Engineer: The target is a free methionine-R-sulfoxide reductase from Bacillota, possibly just one domain of it.

Target sequence: MTLEIKGIENLDNKERLDYMVDFGKATIKTEDDMIAMMANITSIIFNVVENLNWAGFYLVKEGELVLGPFQGLPACTRLSEEGVCVAAWKDKKVMRIENVHDFPGHVACDSASNSELVLPILVKDEVIGVLYLDSPSLGRFTSLEEEKFRELVKAMEEELSK

Starting binder, an 80-residue minibinder: DSRSRRRRRRFRRLRREVYRIAQRFLRRQEAINRKELANKPPSERRARLRQLRIQFAQFQQWFLQQLARRRRRRRRRRRQ

Here is the predicted structure of the unmutated complex.
């Protein structure tokens, strides 16, 4: 049984981001298994936010990032040495990349990616994973996207820290 | 006994949080649709707002069902 997502076709980008955050927070509050929660969060993001090519999580396991729940085409299953996701993990910082071709050491697991947004997820001051988004458009992710996805990740961090 | 009371309070709190999130979603969408539909015929405005209210009900029902399933799963685990 699935929830239909209808009536959003006329919403602009900000309105879609607000809807995604609300829907995502409801998911966080109603599902307590991390993988099930992340799986539905990626589905919500990918179905509500326009102009994404990939949305998913990578999880920290034994010194590397391992592919978690996602929407899009198959991607690298492990990331450990370089790339935007590894930078977000190691530096504990949101990485917002207007043009991936300008990022030294970019790992091109998604060849259709031109811009990216990566948010680390911290539980008790440790990064447990990252939320990774990309788009075929340059500059797809602005300070607005960063703010709204940070709001979602914060809600997730608060629930997972309990 | 005291653990049961704490579980009931947490469940009610989570239910209220789902309701508040759903209400915030509805209020945002109603405001947006009223503004965008201000120059449309009254029948079109009514149809669009009715559709929105159906979506709100589906949203709320979905997440309340997920919360109820979570509660049943937790009860089963305690009995095993």

Where does the binder sit?

Analyst: Its two helices lie against the target's N-terminal loop, the helix bearing Tyr19 and Phe23, and the acidic loop after it, with Glu159 nearby. All structures and binding outcomes here come from computation, not from measurement.

Engineer: What happens with the binder swaps E17N, F63N and L67F?

Analyst: The variant is predicted to bind far worse. Glu17 paired with target Lys29, Phe63 covered target Phe23, Ala26, Thr27 and Thr30, and Leu67 touched Thr30. No reliable pose emerges now. Polar asparagine may suit Phe63's largely nonpolar patch poorly, but the swaps aren't separated.

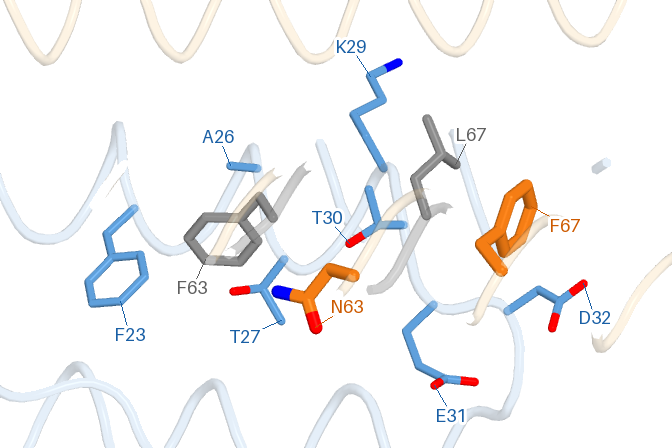
F63N and L67F near target Phe23, Ala26 and Thr30, with old side chains gray, new ones orange and target residues blue. The close-ups each come from a single predicted structure, whose polar contacts are dashed; the text follows the consensus of the predictions, so the two can differ.

Engineer: And L67H, R73L and R74E?

Analyst: Predicted binding is reduced, and the binder's placement becomes uncertain. Besides changing the contact with target Thr30, this removes the arginines that formed salt bridges to target Glu31 and Asp32. A glutamate there could be repelled.

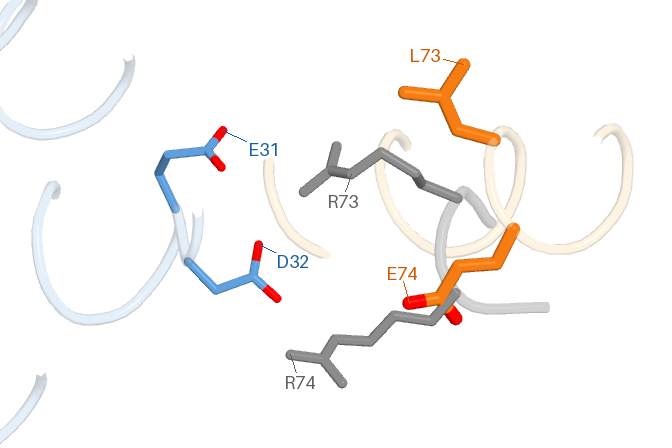
R73L and R74E near target Glu31 and Asp32, with the variant laid onto the earlier pose.

Engineer: What about R10M, in the first helix?

Analyst: Predicted binding is essentially unchanged. Arg10 paired with target Glu159 but also sat near positive Lys162, while methionine makes no lasting contact. Losing an attraction and a repulsion together may cancel out. The starting design stays.

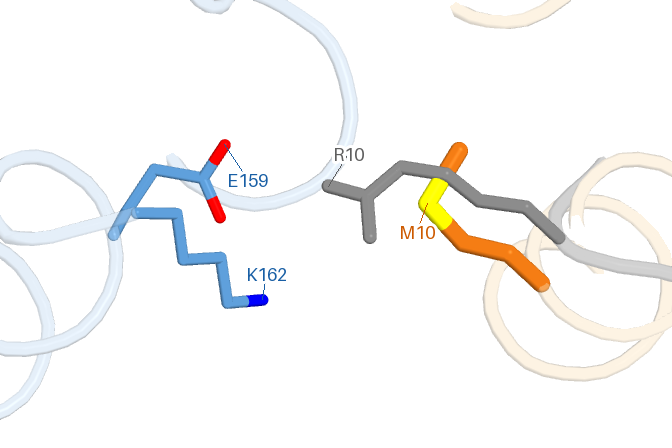
R10M beside target Glu159 and Lys162.

Engineer: How do F59M and F63L fare, in the second helix?

Analyst: The pair is predicted to boost binding and becomes the best design so far. Phe59 touched target Phe23, whereas Met59 reaches Leu3 too. Leu63 keeps only Ala26 of the old ring's partners, and binder Gln66 now meets Thr30. Slimmer hydrophobic side chains may let the helix settle better, though neither swap can take the credit alone.

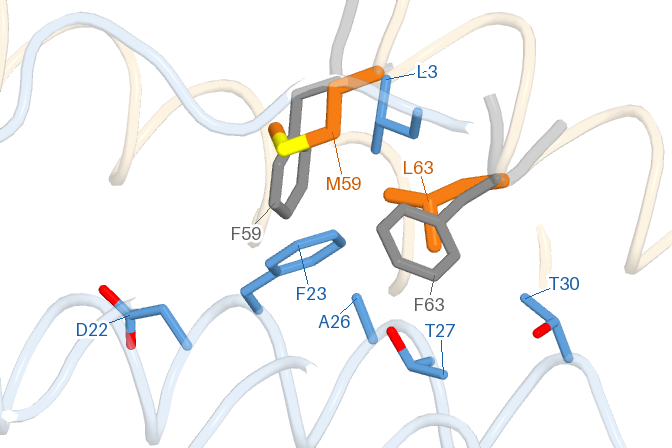
F59M and F63L against target Leu3, Phe23 and Ala26.

Engineer: On that design, what does E17L do?

Analyst: It leaves predicted binding about the same and isn't kept. Leucine loses the salt bridge to target Lys29 but still rests against that residue, so the charge pairing appears dispensable.

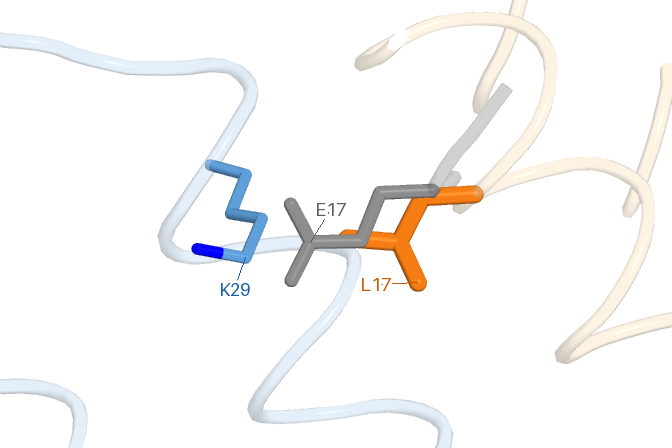
E17L beside target Lys29.

Engineer: And R70S?

Analyst: It underperforms in silico, with no dependable pose. Arg70 hydrogen-bonded to the backbone of target Lys29, lay against Thr30 and formed a salt bridge with Glu159. Serine is uncharged and probably too short to replace those interactions.

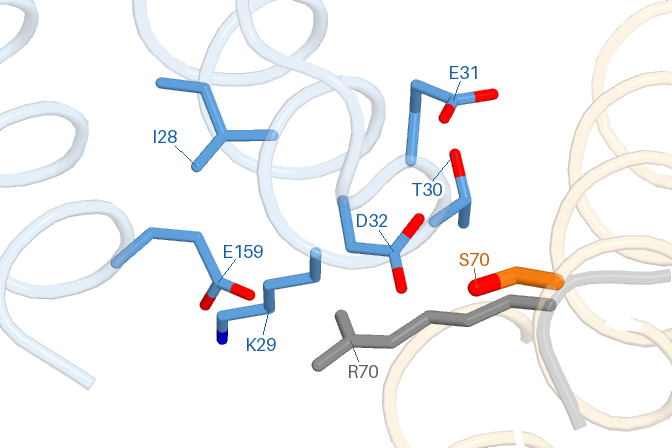
R70S near target Lys29, Thr30 and Glu159.

Engineer: What about I21R with L63F?

Analyst: The calculation disfavors it. Ile21 lay against target Asp22 and Ala26, and Leu63 against Ala26, but the new arrangement is unresolved. Arginine may fit poorly beside that small nonpolar residue, or the restored ring may crowd it.

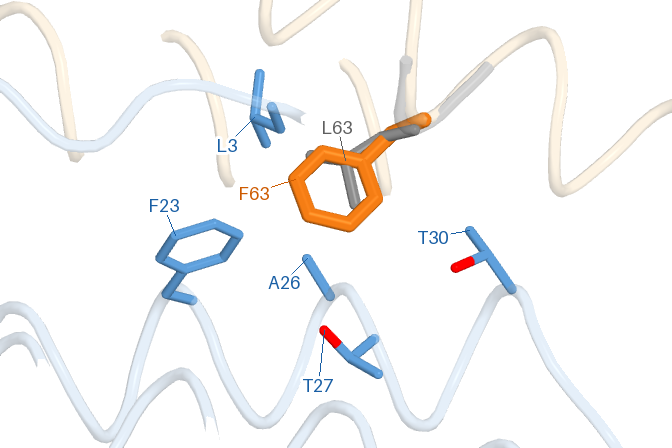
L63F near target Phe23, Ala26 and Thr27.

Engineer: And R28H with R70Q?

Analyst: This variant is predicted to bind worse and has no clear pose. Arg28 paired with target Asp22, and Arg70 with Glu159. Both replacements are shorter and largely neutral, so they probably cannot sustain those salt bridges.

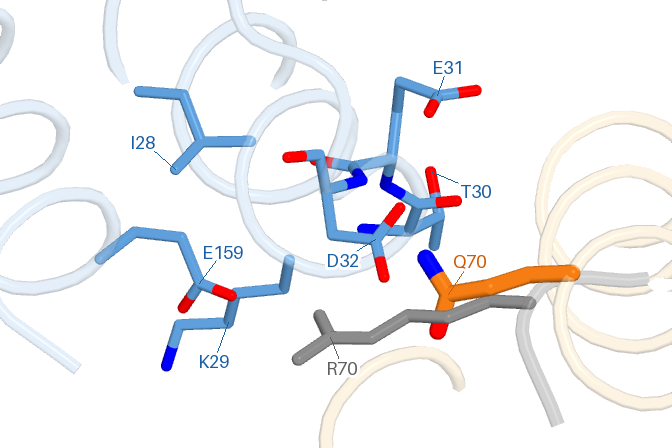
R70Q near target Lys29, Thr30 and Glu159.

Engineer: What do L14N, E17D and R75V do?

Analyst: They make little difference in silico and aren't adopted. Asn14 gains a contact with target Lys29, and Asp17 preserves the salt bridge to it. Position 75 stays off the target either way.

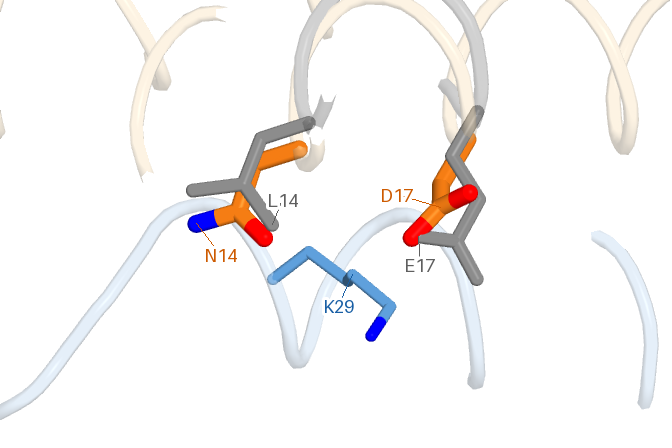
L14N and E17D beside target Lys29.

Engineer: How about N33T and W62S?

Analyst: They are predicted to diminish binding sharply, leaving no trustworthy pose. Asn33 only grazed target Gly7 and Asn10, while Trp62 lay on Leu3 and Phe23. Losing that broad hydrophobic ring is the likelier cause, though it isn't isolated.

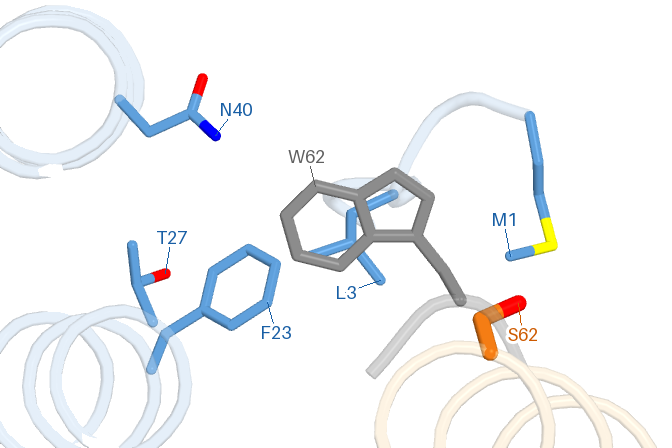
W62S near target Met1, Leu3 and Phe23.

Engineer: And V18I with Q29N?

Analyst: Predicted binding is improved, making this the best design so far. Val18 only brushed target Ala26, Ile18 has no consistent partner, and Asn29 touches target Leu11 as glutamine did. Those contacts don't explain the gain. A small shift might, since binder Asn33 now hydrogen-bonds to target Asn10 and binder Leu52 meets Gly7.

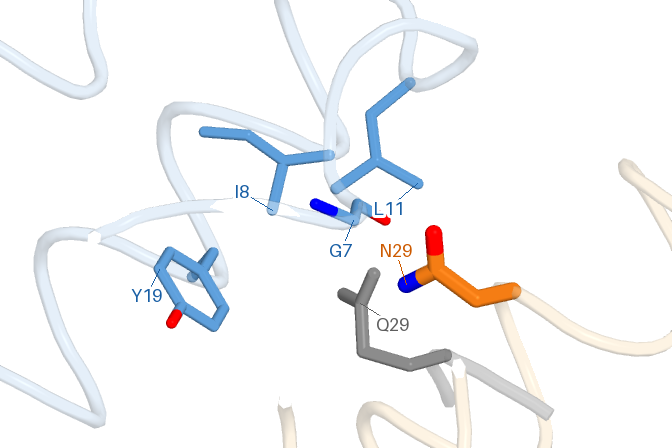
Q29N near target Gly7, Leu11 and Tyr19.

Engineer: From there, what about E36R and R73Y?

Analyst: The variant is disfavored by the calculation. Glu36 simply touched target Asn10, whereas Arg36 bonds to its backbone and pairs with Asp12 and Glu15. But Tyr73 loses the salt bridge to target Glu31, and binder Ile21, Met59 and Leu63 each lose some packing. The new charge pairs apparently don't compensate.

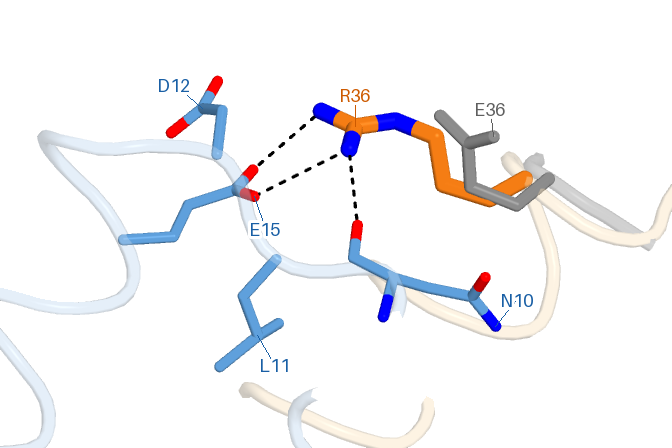
E36R near target Asn10, Asp12 and Glu15, with the old binder laid onto the new pose.

Engineer: And Q55P, F56E and R73W?

Analyst: Predicted binding is greatly reduced, and the binder can't be placed reliably. Gln55 touched target Lys6, Phe56 skimmed Tyr19, and Arg73 paired with Glu31. Proline can break a helix, glutamate puts charge beside an aromatic ring, and tryptophan cannot form a salt bridge, so any could contribute.

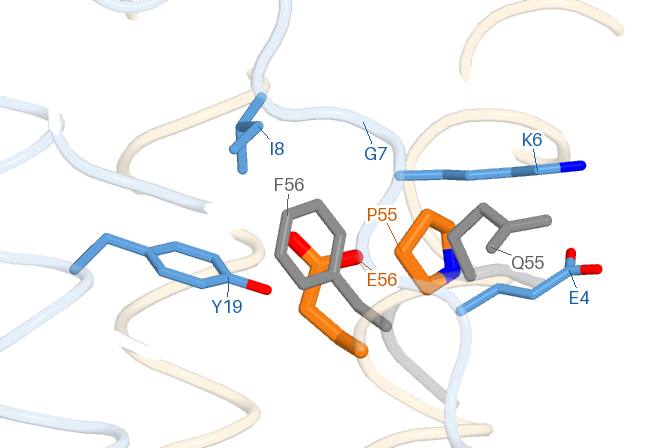
Q55P and F56E near target Lys6, Gly7 and Tyr19.

Engineer: What does F25M do?

Analyst: It is predicted to bind far better and becomes the best design so far. Phe25 touched only target Tyr19, while Met25 also reaches Asp22 and Phe23. Binder Ile21 regains Ala26, and binder Arg28 switches from Asp18 to Asp22. A flexible hydrophobic chain probably follows this helix surface better than a rigid ring.

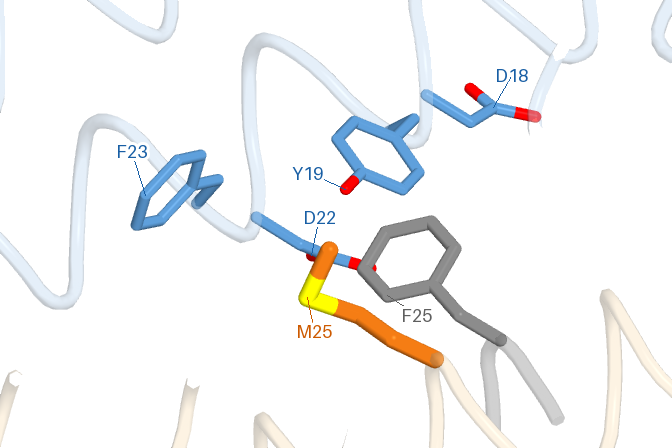
F25M against target Tyr19, Asp22 and Phe23.

Engineer: How do L14N, E17D and Q55N fare on that design?

Analyst: Predicted binding holds level, so they aren't carried forward. Positions 14 and 17 keep their contacts with target Lys29. Asn55 still touches target Lys6 but loses glutamine's hydrogen bond to the Glu4 backbone, which seems expendable.

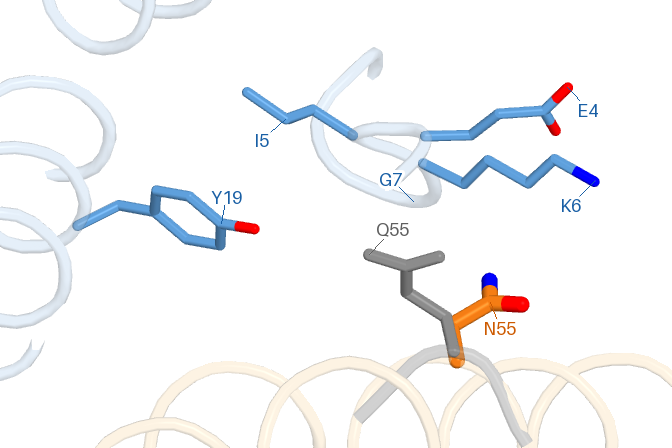
Q55N near target Glu4 and Lys6.

Engineer: And R28L, Q58Y and R73Y?

Analyst: This combination underperforms in silico. The salt bridges to target Asp22 and Glu31 both disappear, and neither Leu28 nor Tyr73 finds a stable partner. Tyr58, like glutamine, only grazes target Leu3, so the lost charges are the likelier explanation.

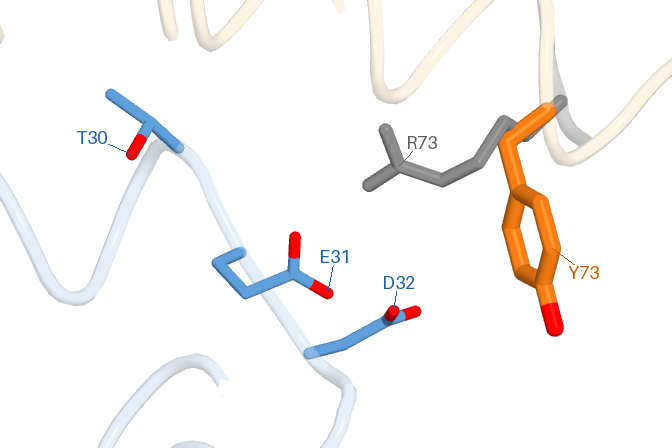
R73Y near target Glu31 and Asp32.

Engineer: What about N29A, Q66A and R74Q?

Analyst: The calculation favors them, giving a new best design so far. Ala29 gives up a hydrogen bond to the target's Gly7 backbone, Gln74 loses the salt bridge to Asp32, and Ala66 still touches Thr30. Meanwhile binder Ile18 meets target Lys29, and binder Phe56 meets Gly7. Small, helix-friendly alanines may allow a closer fit, but the individual effects are unknown.

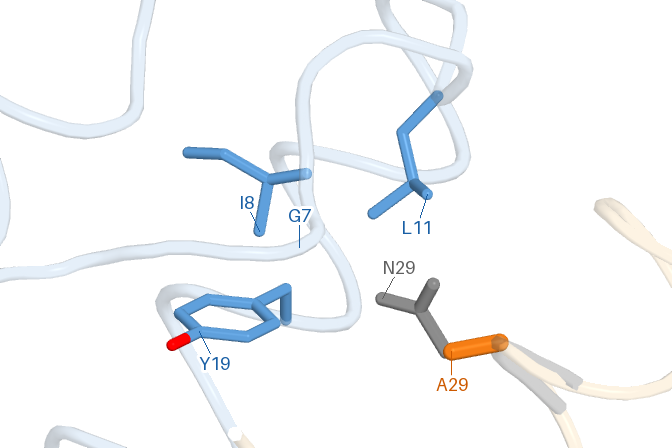
N29A near target Gly7, Leu11 and Tyr19.

Engineer: And L14N with E17D on that design?

Analyst: Predicted binding is about unchanged, and they aren't kept. Both positions still touch target Lys29, and the salt bridge survives, suggesting this edge tolerates different side chains.

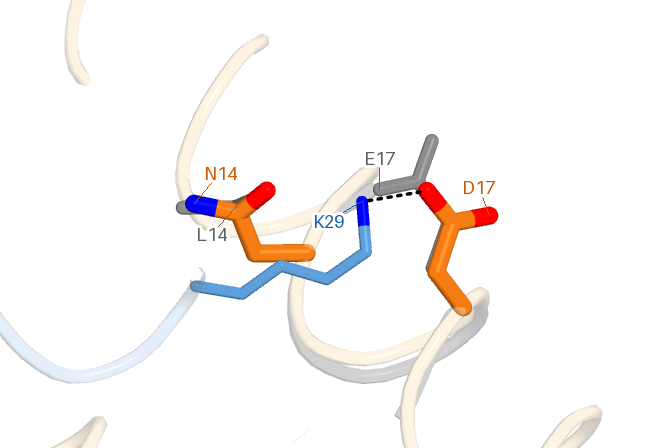
L14N and E17D next to target Lys29.

Engineer: Which design comes out best overall?

Analyst: The one carrying V18I, F25M, Q29A, F59M, F63L, Q66A and R74Q. It is predicted to bind far better than the start, with a confidently modelled interface.

Final sequence: DSRSRRRRRRFRRLRREIYRIAQRMLRRAEAINRKELANKPPSERRARLRQLRIQFAQMQQWLLQALARRRRRQRRRRRQ

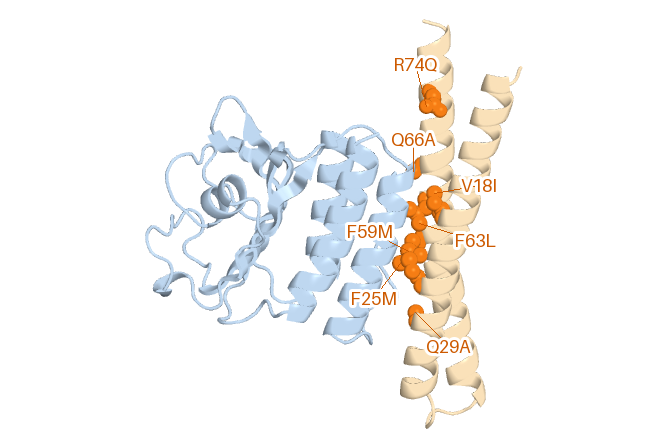
The final complex, with the target pale blue, the binder pale orange and side chains that differ from the start as orange spheres.

Engineer: So what does this target want from a binder?

Analyst: The predictions favor hydrophobic cover over target Leu3, Tyr19, Phe23 and Ala26. On the binder, that means flexible methionine at 25, the clearest single gain, and Met59 with Leu63, alongside Ile21 and the large ring of Trp62. Alanine suits 29 and 66, at least in combination.

Around that core, they favor long, positive side chains: Arg70 reaching the target's Lys29 backbone and Glu159, Arg28 facing Asp22, and Arg73 facing Glu31. Only Arg70 has single-swap evidence. Binder positions 10, 14 and 17 look tolerant, and 74 can be neutral.

They argue against shortening Arg70 and, less directly, against small polar residues at 62 or 63, proline within the second helix, and new salt bridges that come at the expense of central packing.